# Substitutions in a minibinder for secretoglobin family 1D member 1

The target is human secretoglobin family 1D member 1, a small secreted protein. Its binding site is mostly helical, with hydrophobic side chains interspersed with lysines and glutamates.

Target sequence: VVCQALGSEITGFLLAGKPVFKFQLAKFKAPLEAVAAKMEVKKCVDTMAYEKRVLITKTLGKIAEKCDR

The starting binder has 93 residues and three helices: SLKKIMAYKKLLKKILKNRPELKKEVKEIIKEEGDSSDSQVDDLADLAIAVIEHQTRTGIAFLAAGEPDVDYDKEMRKFNAPSKVLMALIKKQ

A model of the two together, with the target as the first chain:
Amino acid sequence: VVCQALGSEITGFLLAGKPVFKFQLAKFKAPLEAVAAKMEVKKCVDTMAYEKRVLITKTLGKIAEKCDR
Amino acid sequence: SLKKIMAYKKLLKKILKNRPELKKEVKEIIKEEGDSSDSQVDDLADLAIAVIEHQTRTGIAFLAAGEPDVDYDKEMRKFNAPSKVLMALIKKQ
Repeated sequence: VVCQALGSEITGFLLAGKPVFKFQLAKFKAPLEAVAAKMEVKKCVDTMAYEKRVLITKTLGKIAEKCDR
Repeated sequence: SLKKIMAYKKLLKKILKNRPELKKEVKEIIKEEGDSSDSQVDDLADLAIAVIEHQTRTGIAFLAAGEPDVDYDKEMRKFNAPSKVLMALIKKQ
């Protein structure tokens, strides 16, 4: 349960565009400081080649699948 | 909620305790999914684990702000350190 939810959040973090990702963060109602720090990391993630972001996403998806067992 | 924070902390303990075994498993999956050199596989595995830790600490820090019994400032500091590690690993790519 927790592993599956984390896997879904990881997919958004690695592959979603910044505006979509920031909107998804809004549901946490976290302090602006925390959101800003997270978006700084997202900016860095987006500099990574798409192929690598997809590879990591697929890899962690398989880990999340096994973690639930 | 405090229950979710505790669940994230339990997951984090498992990740840290079992990191060498997790890294071996991650490397095997990366080899299956791509045509990466051995050194690239090692670096990508470190990156993948850093992503897991970063996301787990995100959950803890973001929820801590709403929990009076959880020290938000402490959890935010614990979030910031792995964030720097993750960004450094990304820049090496």

All structures and changes in binding described here are computational predictions rather than experimental observations. Each candidate carries substitutions in the binder and is compared with the parent sequence, the best design so far, which stays in place unless a replacement is stated.

## Glu25→Gln + Ile52→Val + Phe62→Tyr

Problem: Glu25 forms a salt bridge with target Lys66, Ile52 touches target Leu60, and Phe62 nestles among target Phe28, Ala30, Ala34, Val35 and Lys38. How do these conservative substitutions fare?

Solution: The candidate ranks lower. Tyr62 hydrogen-bonds to the target's Ala34 backbone but leaves its Val35 and Lys38, while Gln25 lacks the salt bridge. Either loss could matter.

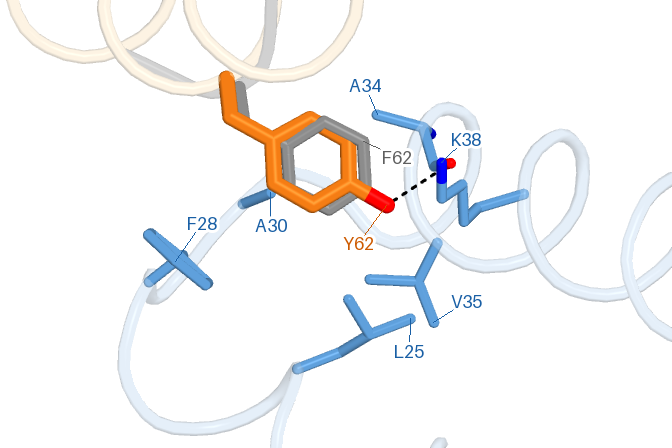
Phe62→Tyr is shown with the old side chain gray, the new one orange, and target residues including Phe28 and Ala34 blue. Here and below, any dashes link polar atoms that lie close in one sampled model; a bond that most other predictions lack is treated as absent in the text.

## Gln55→Asn + Gln93→Asn

Problem: Gln55, in helix 2, meets target Ile10, Phe13 and Lys38, and terminal Gln93 hydrogen-bonds to target Lys52. What does shortening both amides do?

Solution: It is expected to hurt. Asn55 loses target Phe13 and Asn93 loses its hydrogen bond, suggesting that both give up reach without finding new partners.

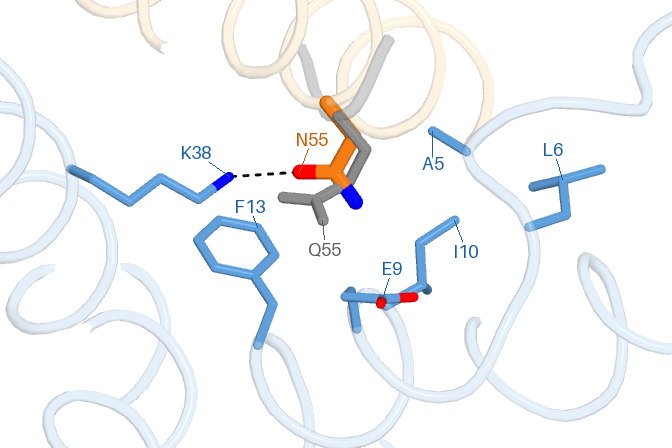
Gln55→Asn appears beside target Ile10, Phe13 and Lys38.

## Leu11→Tyr + Ile30→Phe + Phe62→Ile

Problem: Leu11 grazes the target's N-terminus, Ile30 touches target Thr59, and Phe62 covers the patch around target Phe28. What comes of redistributing aromatic rings?

Solution: This is a poorer predicted binder. Both new rings in helix 1 add contacts, but Ile62 retains only target Ala30, a loss that probably outweighs them.

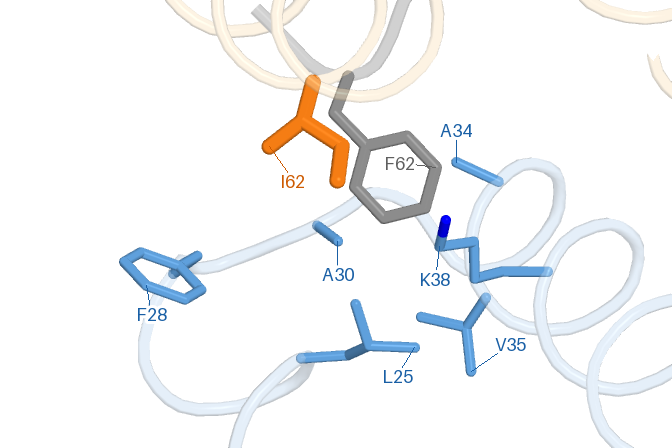
Phe62→Ile is drawn with target Phe28 and Ala30.

## Glu33→Ile + Gly34→Tyr + Ile90→Met

Problem: Binder Glu33 pairs with target Lys62, loop residue Gly34 skims target Leu55, and Ile90 rests on target Cys44, Val45 and Met48. How does this combination compare?

Solution: It scores about level with the parent sequence. Met90 keeps the same partners, while Ile33 reaches target Leu55 and Tyr34 hydrogen-bonds to target Glu51, perhaps offsetting the lost salt bridge.

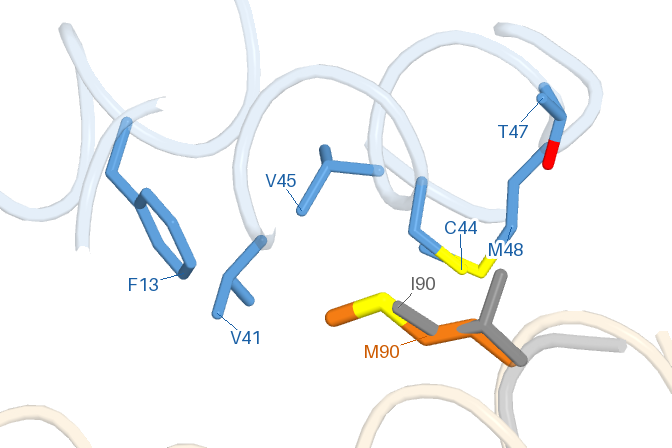
Ile90→Met lies beside target Cys44, Val45 and Met48.

## Leu22→Ser + Ile30→Leu + His54→Leu

Problem: Leu22 touches target Ile63, Ile30 meets target Thr59, and His54 hydrogen-bonds to target Lys38. What follows from replacing them?

Solution: The set is computed to be unfavorable. Leu30 adds target Leu55, but Ser22 loses steady contact and the Leu54 side chain cannot hydrogen-bond. Their individual costs cannot be separated here.

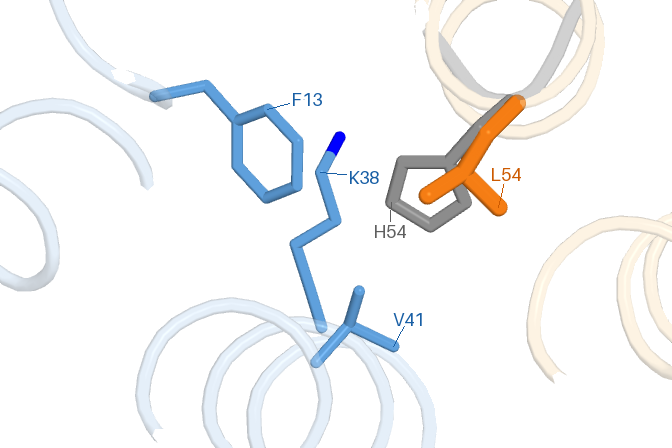
His54→Leu appears with target Phe13, Lys38 and Val41.

## Lys14→Arg + Val26→Ala + Gly34→Ser

Problem: Lys14 has no lasting partner, Val26 leans on target Ile63, and Gly34 brushes target Leu55. Where does this candidate rank?

Solution: It ranks slightly higher and becomes the parent sequence. Ser34 settles against target Leu55, and binder Tyr72 gains a hydrogen bond to target Glu33. These gains may outweigh the reduced packing on target Ile63.

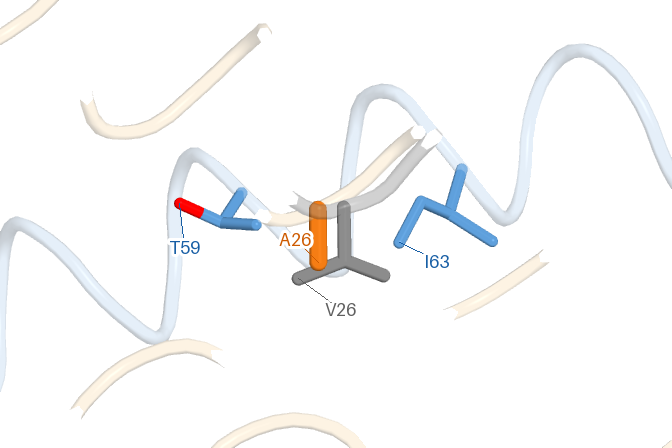
Val26→Ala is shown near target Thr59 and Ile63.

## Gly59→Leu + Pro82→Ser + Ile90→Val

Problem: Gly59 in helix 2 and Pro82 in helix 3 make no persistent target contact, while Ile90 meets target Cys44, Val45 and Met48. What do these substitutions bring?

Solution: They give a better predicted binder and are carried forward. Leu59 reaches target Leu6, Glu9 and Phe28, plausibly filling space that glycine leaves empty. Val90 keeps the same partners and Ser82 has none, though removing glycine and proline may also steady the helices.

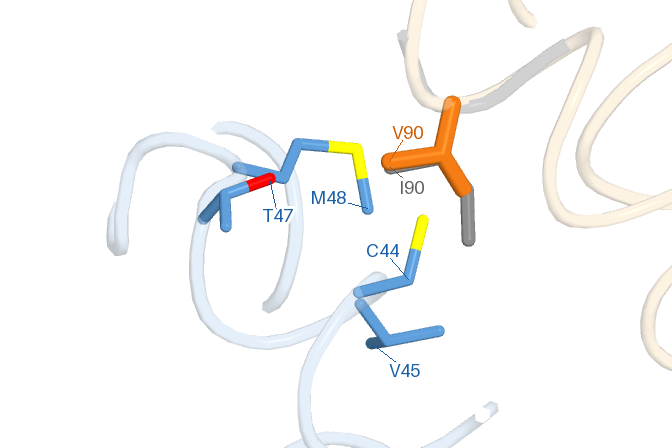
Ile90→Val sits beside target Cys44, Val45 and Met48.

## Thr58→Trp + Phe79→Trp

Problem: Thr58 hydrogen-bonds to target Lys38, and Phe79 lies against target Ala37 and Lys38. What is the effect of two tryptophans?

Solution: The ranking hardly moves. Trp58 adds target Glu9, Leu25 and Phe28 but gives up the hydrogen bond, possibly an even trade. Trp79 finds no new partner.

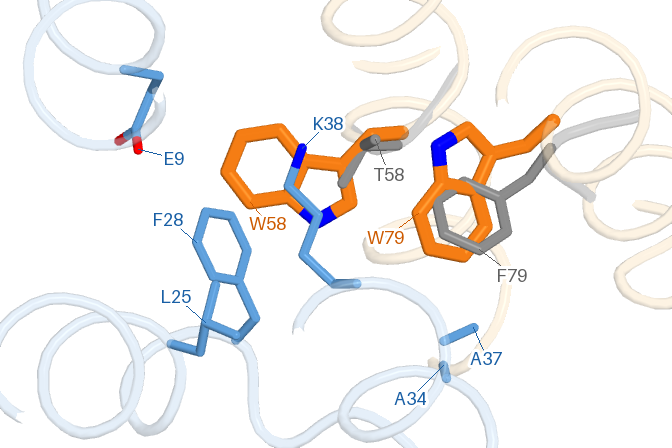
Thr58→Trp + Phe79→Trp appear with target Phe28, Ala37 and Lys38.

## Leu11→Met + Ala26→Val + Leu47→Met

Problem: Leu11 grazes target Val2, Cys3 and Leu6, Ala26 skims target Ile63, and Leu47 contacts target Met48 and Ile56. How do these hydrophobic exchanges score?

Solution: They are computed to be roughly neutral. Met11 and Val26 firm up the light contacts and Met47 keeps its partners, but binder Val90 loses target Val45 and Met48, which may cancel the gains.

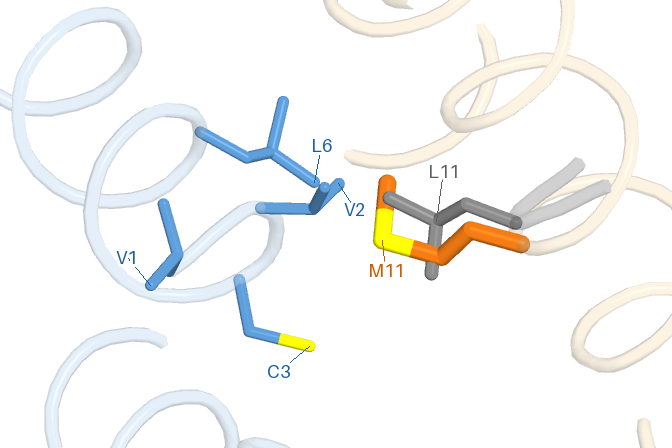
Leu11→Met is drawn near target Val2, Cys3 and Leu6.

## Ala26→Val + Phe62→Trp

Problem: Ala26 lightly meets target Ile63, and Phe62 now contacts target Leu25 as well as its earlier patch. What does enlarging both do?

Solution: The candidate scores slightly below the parent sequence. Val26 rests on target Ile63, but Trp62 loses target Ala34 and Val35, suggesting that the larger ring fits less well.

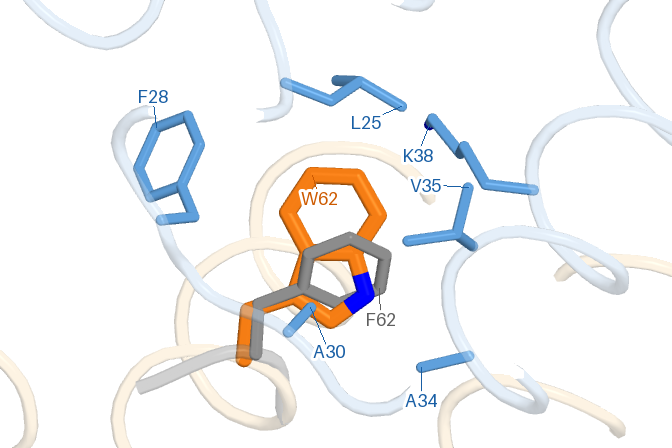
Phe62→Trp is shown with target Phe28, Ala34 and Val35.

## Phe62→Tyr + Met76→Leu + Val90→Gln

Problem: Phe62 and Met76 share target Ala34, while Val90 touches target Cys44, Val45 and Met48. How does this more polar set perform?

Solution: It is expected to hurt slightly. Tyr62 hydrogen-bonds to the target's Ala34 backbone, Gln90 bonds to target Thr47, and Leu76 adds target Glu33. These gains may not repay the packing lost on target Val35 and Val45.

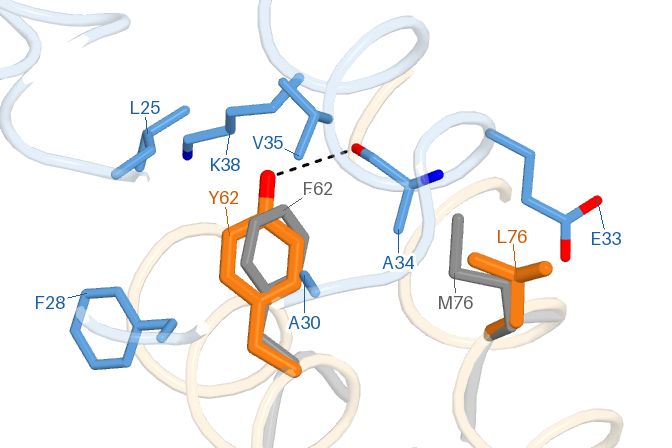
Phe62→Tyr + Met76→Leu appear beside target Phe28, Glu33 and Ala34.

## Ala26→Lys + Glu33→Tyr + Ala48→Lys

Problem: Ala26 brushes target Ile63, binder Glu33 pairs with target Lys62, and Ala48 faces target Ile56 and Leu60. What does a shift toward positive charge do?

Solution: The candidate ranks lower. Lys48 hydrogen-bonds to target Thr59 but brings a charge among hydrophobic residues, and Tyr33 forfeits the salt bridge. Both are plausible costs.

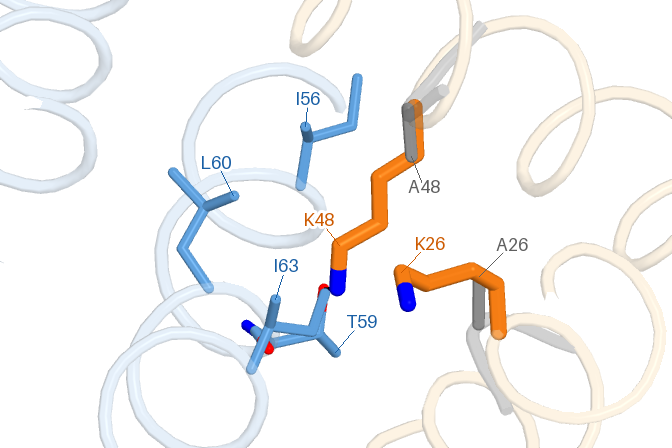
Ala48→Lys + Ala26→Lys are drawn with target Thr59, Leu60 and Ile63.

## Tyr8→Phe + Gln55→Ser

Problem: Tyr8 grazes target Ala5, while Gln55 touches target Ile10 and Phe13 and hydrogen-bonds to target Lys38. What happens when both are trimmed?

Solution: The pair is computed to be favorable and joins the parent sequence. Phe8 rests on target Val2, and Ser55 hydrogen-bonds to target Glu9 while keeping target Ile10. A small hydroxyl may suit that acidic neighbor, although either substitution could be responsible.

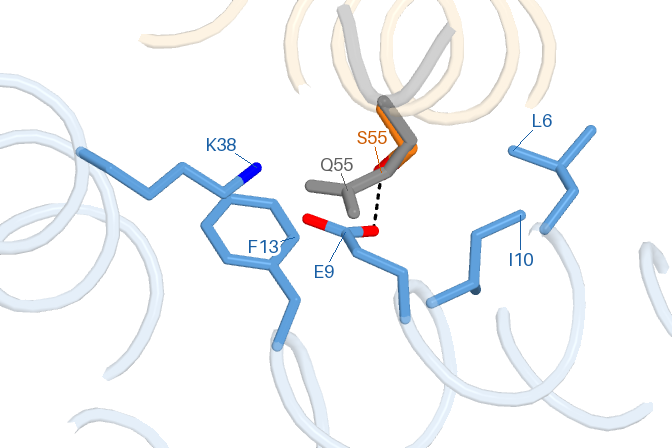
Gln55→Ser sits among target Glu9, Ile10 and Lys38.

## Glu25→Tyr + Ala48→Phe + His54→Asn

Problem: Glu25 pairs with target Lys66, Ala48 meets target Ile56 and Leu60, and His54 contacts target Phe13, Lys38 and Val41. How do the replacements compare?

Solution: Predicted binding is about unchanged. Phe48 adds target Thr59 and Ile63, perhaps balancing the lost salt bridge and the packing given up by Asn54, which still hydrogen-bonds to target Lys38.

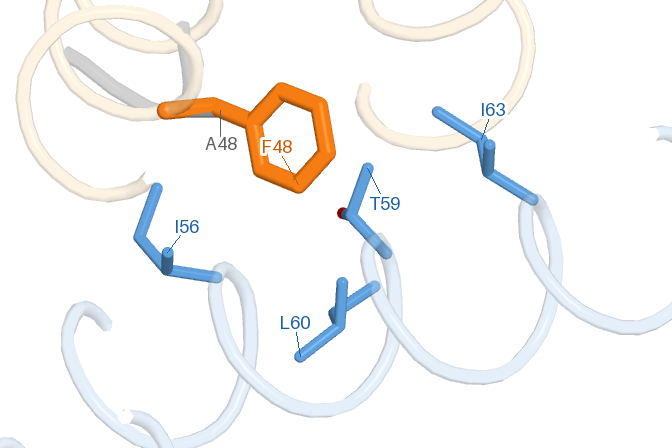
Ala48→Phe appears against target Ile56, Leu60 and Ile63.

## Leu22→Trp + His54→Leu

Problem: Leu22 now only skims target Ile63, and His54 bonds to target Lys38 beside target Phe13 and Val41. Where does this pair land?

Solution: It ranks alongside the parent sequence. Leu54 keeps only target Phe13, while Trp22 covers target Ile63 and Lys66, which may compensate.

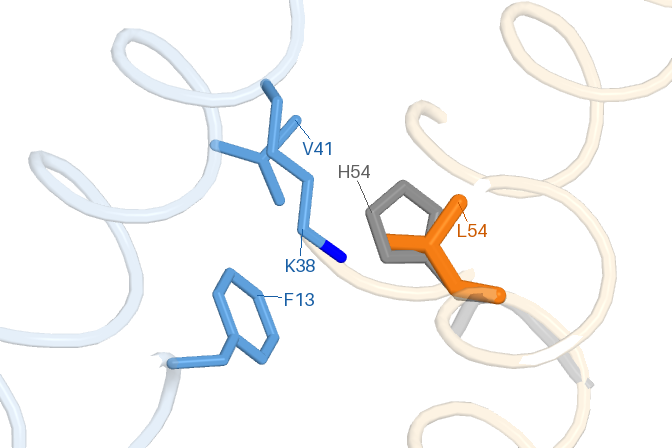
His54→Leu is shown beside target Phe13, Lys38 and Val41.

## Ala7→Lys + Arg14→Lys + Ser55→Glu

Problem: Ala7 brushes target Val2, Arg14 grazes target Cys67, and Ser55 bonds to target Glu9. What do these charged replacements yield?

Solution: They yield a poorer predicted binder. Glu55 forms a salt bridge with target Lys38 but loses the bond to target Glu9, which may now repel it. Binder Ile52, Leu59 and Phe62 also shed contacts.

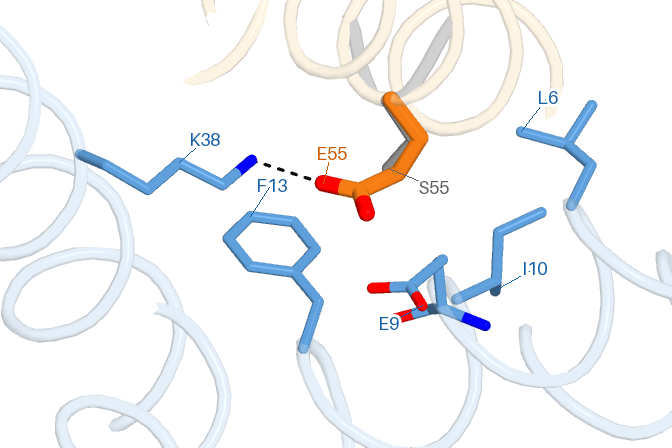
Ser55→Glu is drawn with target Glu9, Phe13 and Lys38.

## Ile52→Phe + His54→Gln + Leu63→Trp

Problem: Along helix 2, Ile52 touches target Leu6 and Leu60, His54 lies on target Phe13 and Val41, and Leu63 meets target Phe28. How does this candidate score?

Solution: It scores below the parent sequence. Phe52 adds target Ile63, Gln54 keeps only the bond to target Lys38, and Trp63 gains no partner. Binder Leu44 and Ala48 lose target Ile56, so the added bulk may displace the helix.

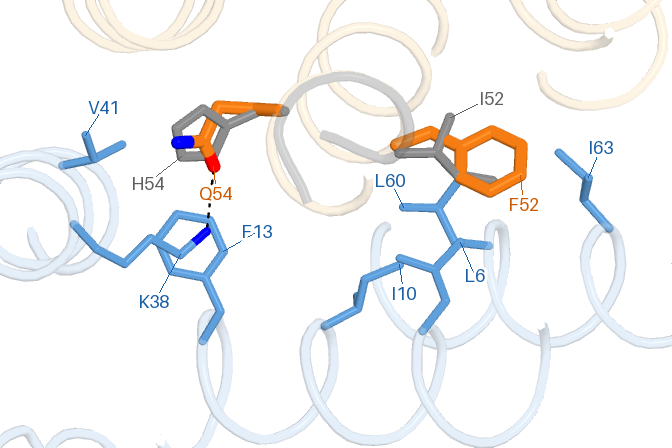
Ile52→Phe + His54→Gln appear with target Phe13, Lys38 and Leu60.

## Phe8→Glu + Ile52→Trp + Val90→Leu

Problem: Phe8 touches target Val2, Ile52 spans target Leu6 and Leu60, and Val90 meets target Cys44, Val45 and Met48. What is expected of these substitutions?

Solution: They are expected to hurt. Glu8 and Leu90 keep the same partners, and Trp52 reaches further, to target Ile10, Ile63, Ala64 and Cys67. Binder Leu44 and Ala48 again lose target Ile56, suggesting crowding, though the charge on Glu8 could also contribute.

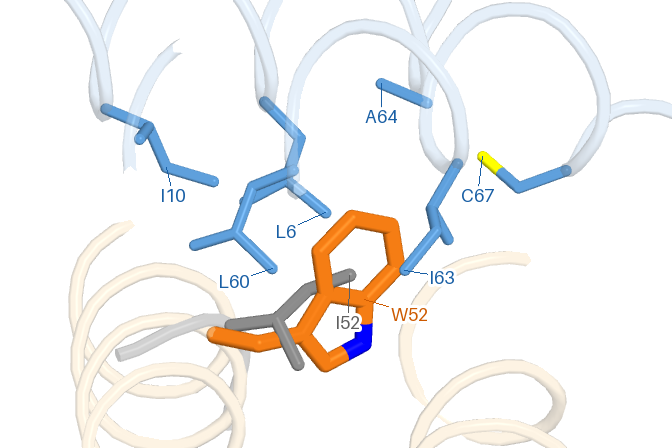
Ile52→Trp lies among target Leu6, Leu60 and Ile63.

## The resulting design

The best design carries Tyr8→Phe + Lys14→Arg + Val26→Ala + Gly34→Ser + Gln55→Ser + Gly59→Leu + Pro82→Ser + Ile90→Val. It ranks far higher than the start, and its interface is predicted with confidence.

Final sequence: SLKKIMAFKKLLKRILKNRPELKKEAKEIIKEESDSSDSQVDDLADLAIAVIEHSTRTLIAFLAAGEPDVDYDKEMRKFNASSKVLMALVKKQ

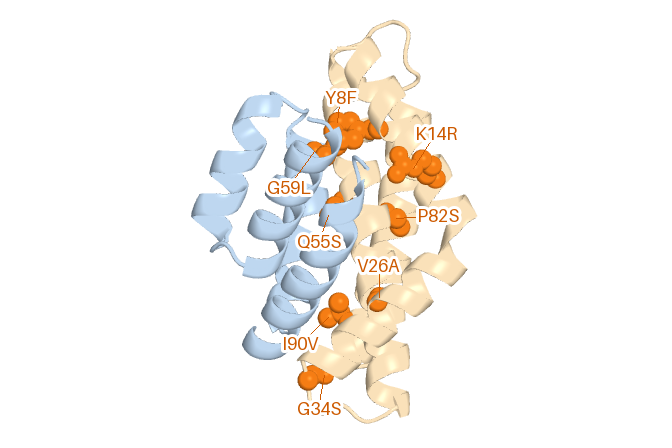
The whole complex shows the target in pale blue and the binder in pale orange, with side chains that differ from the start as orange spheres.

## What this target wants from a binder

The predictions favor a largely hydrophobic helix 2 at the center of the interface. Binder Phe62 covers the patch around target Phe28, Leu59 links that patch to target Leu6, and Ile52 spans target Leu6 and Leu60. Among these sit polar side chains with specific partners: Ser55 bonds to target Glu9, and His54 and Thr58 to target Lys38. The latter two appear replaceable when packing is gained in exchange.

On the flanks, the favored design pairs binder Glu25 and Glu33 with target Lys66 and Lys62, and places nonpolar Phe8 on target Val2 and Val90 on target Val45 and Met48.

Because substitutions come in groups, advice on single positions remains an inference. The predictions lean against tyrosine, isoleucine or tryptophan at binder position 62, valine or aromatic rings at 52, asparagine or glutamate at 55, and lysine at 48. Overall, they favor side chains that match the local shape and charge over those that simply touch more of the target.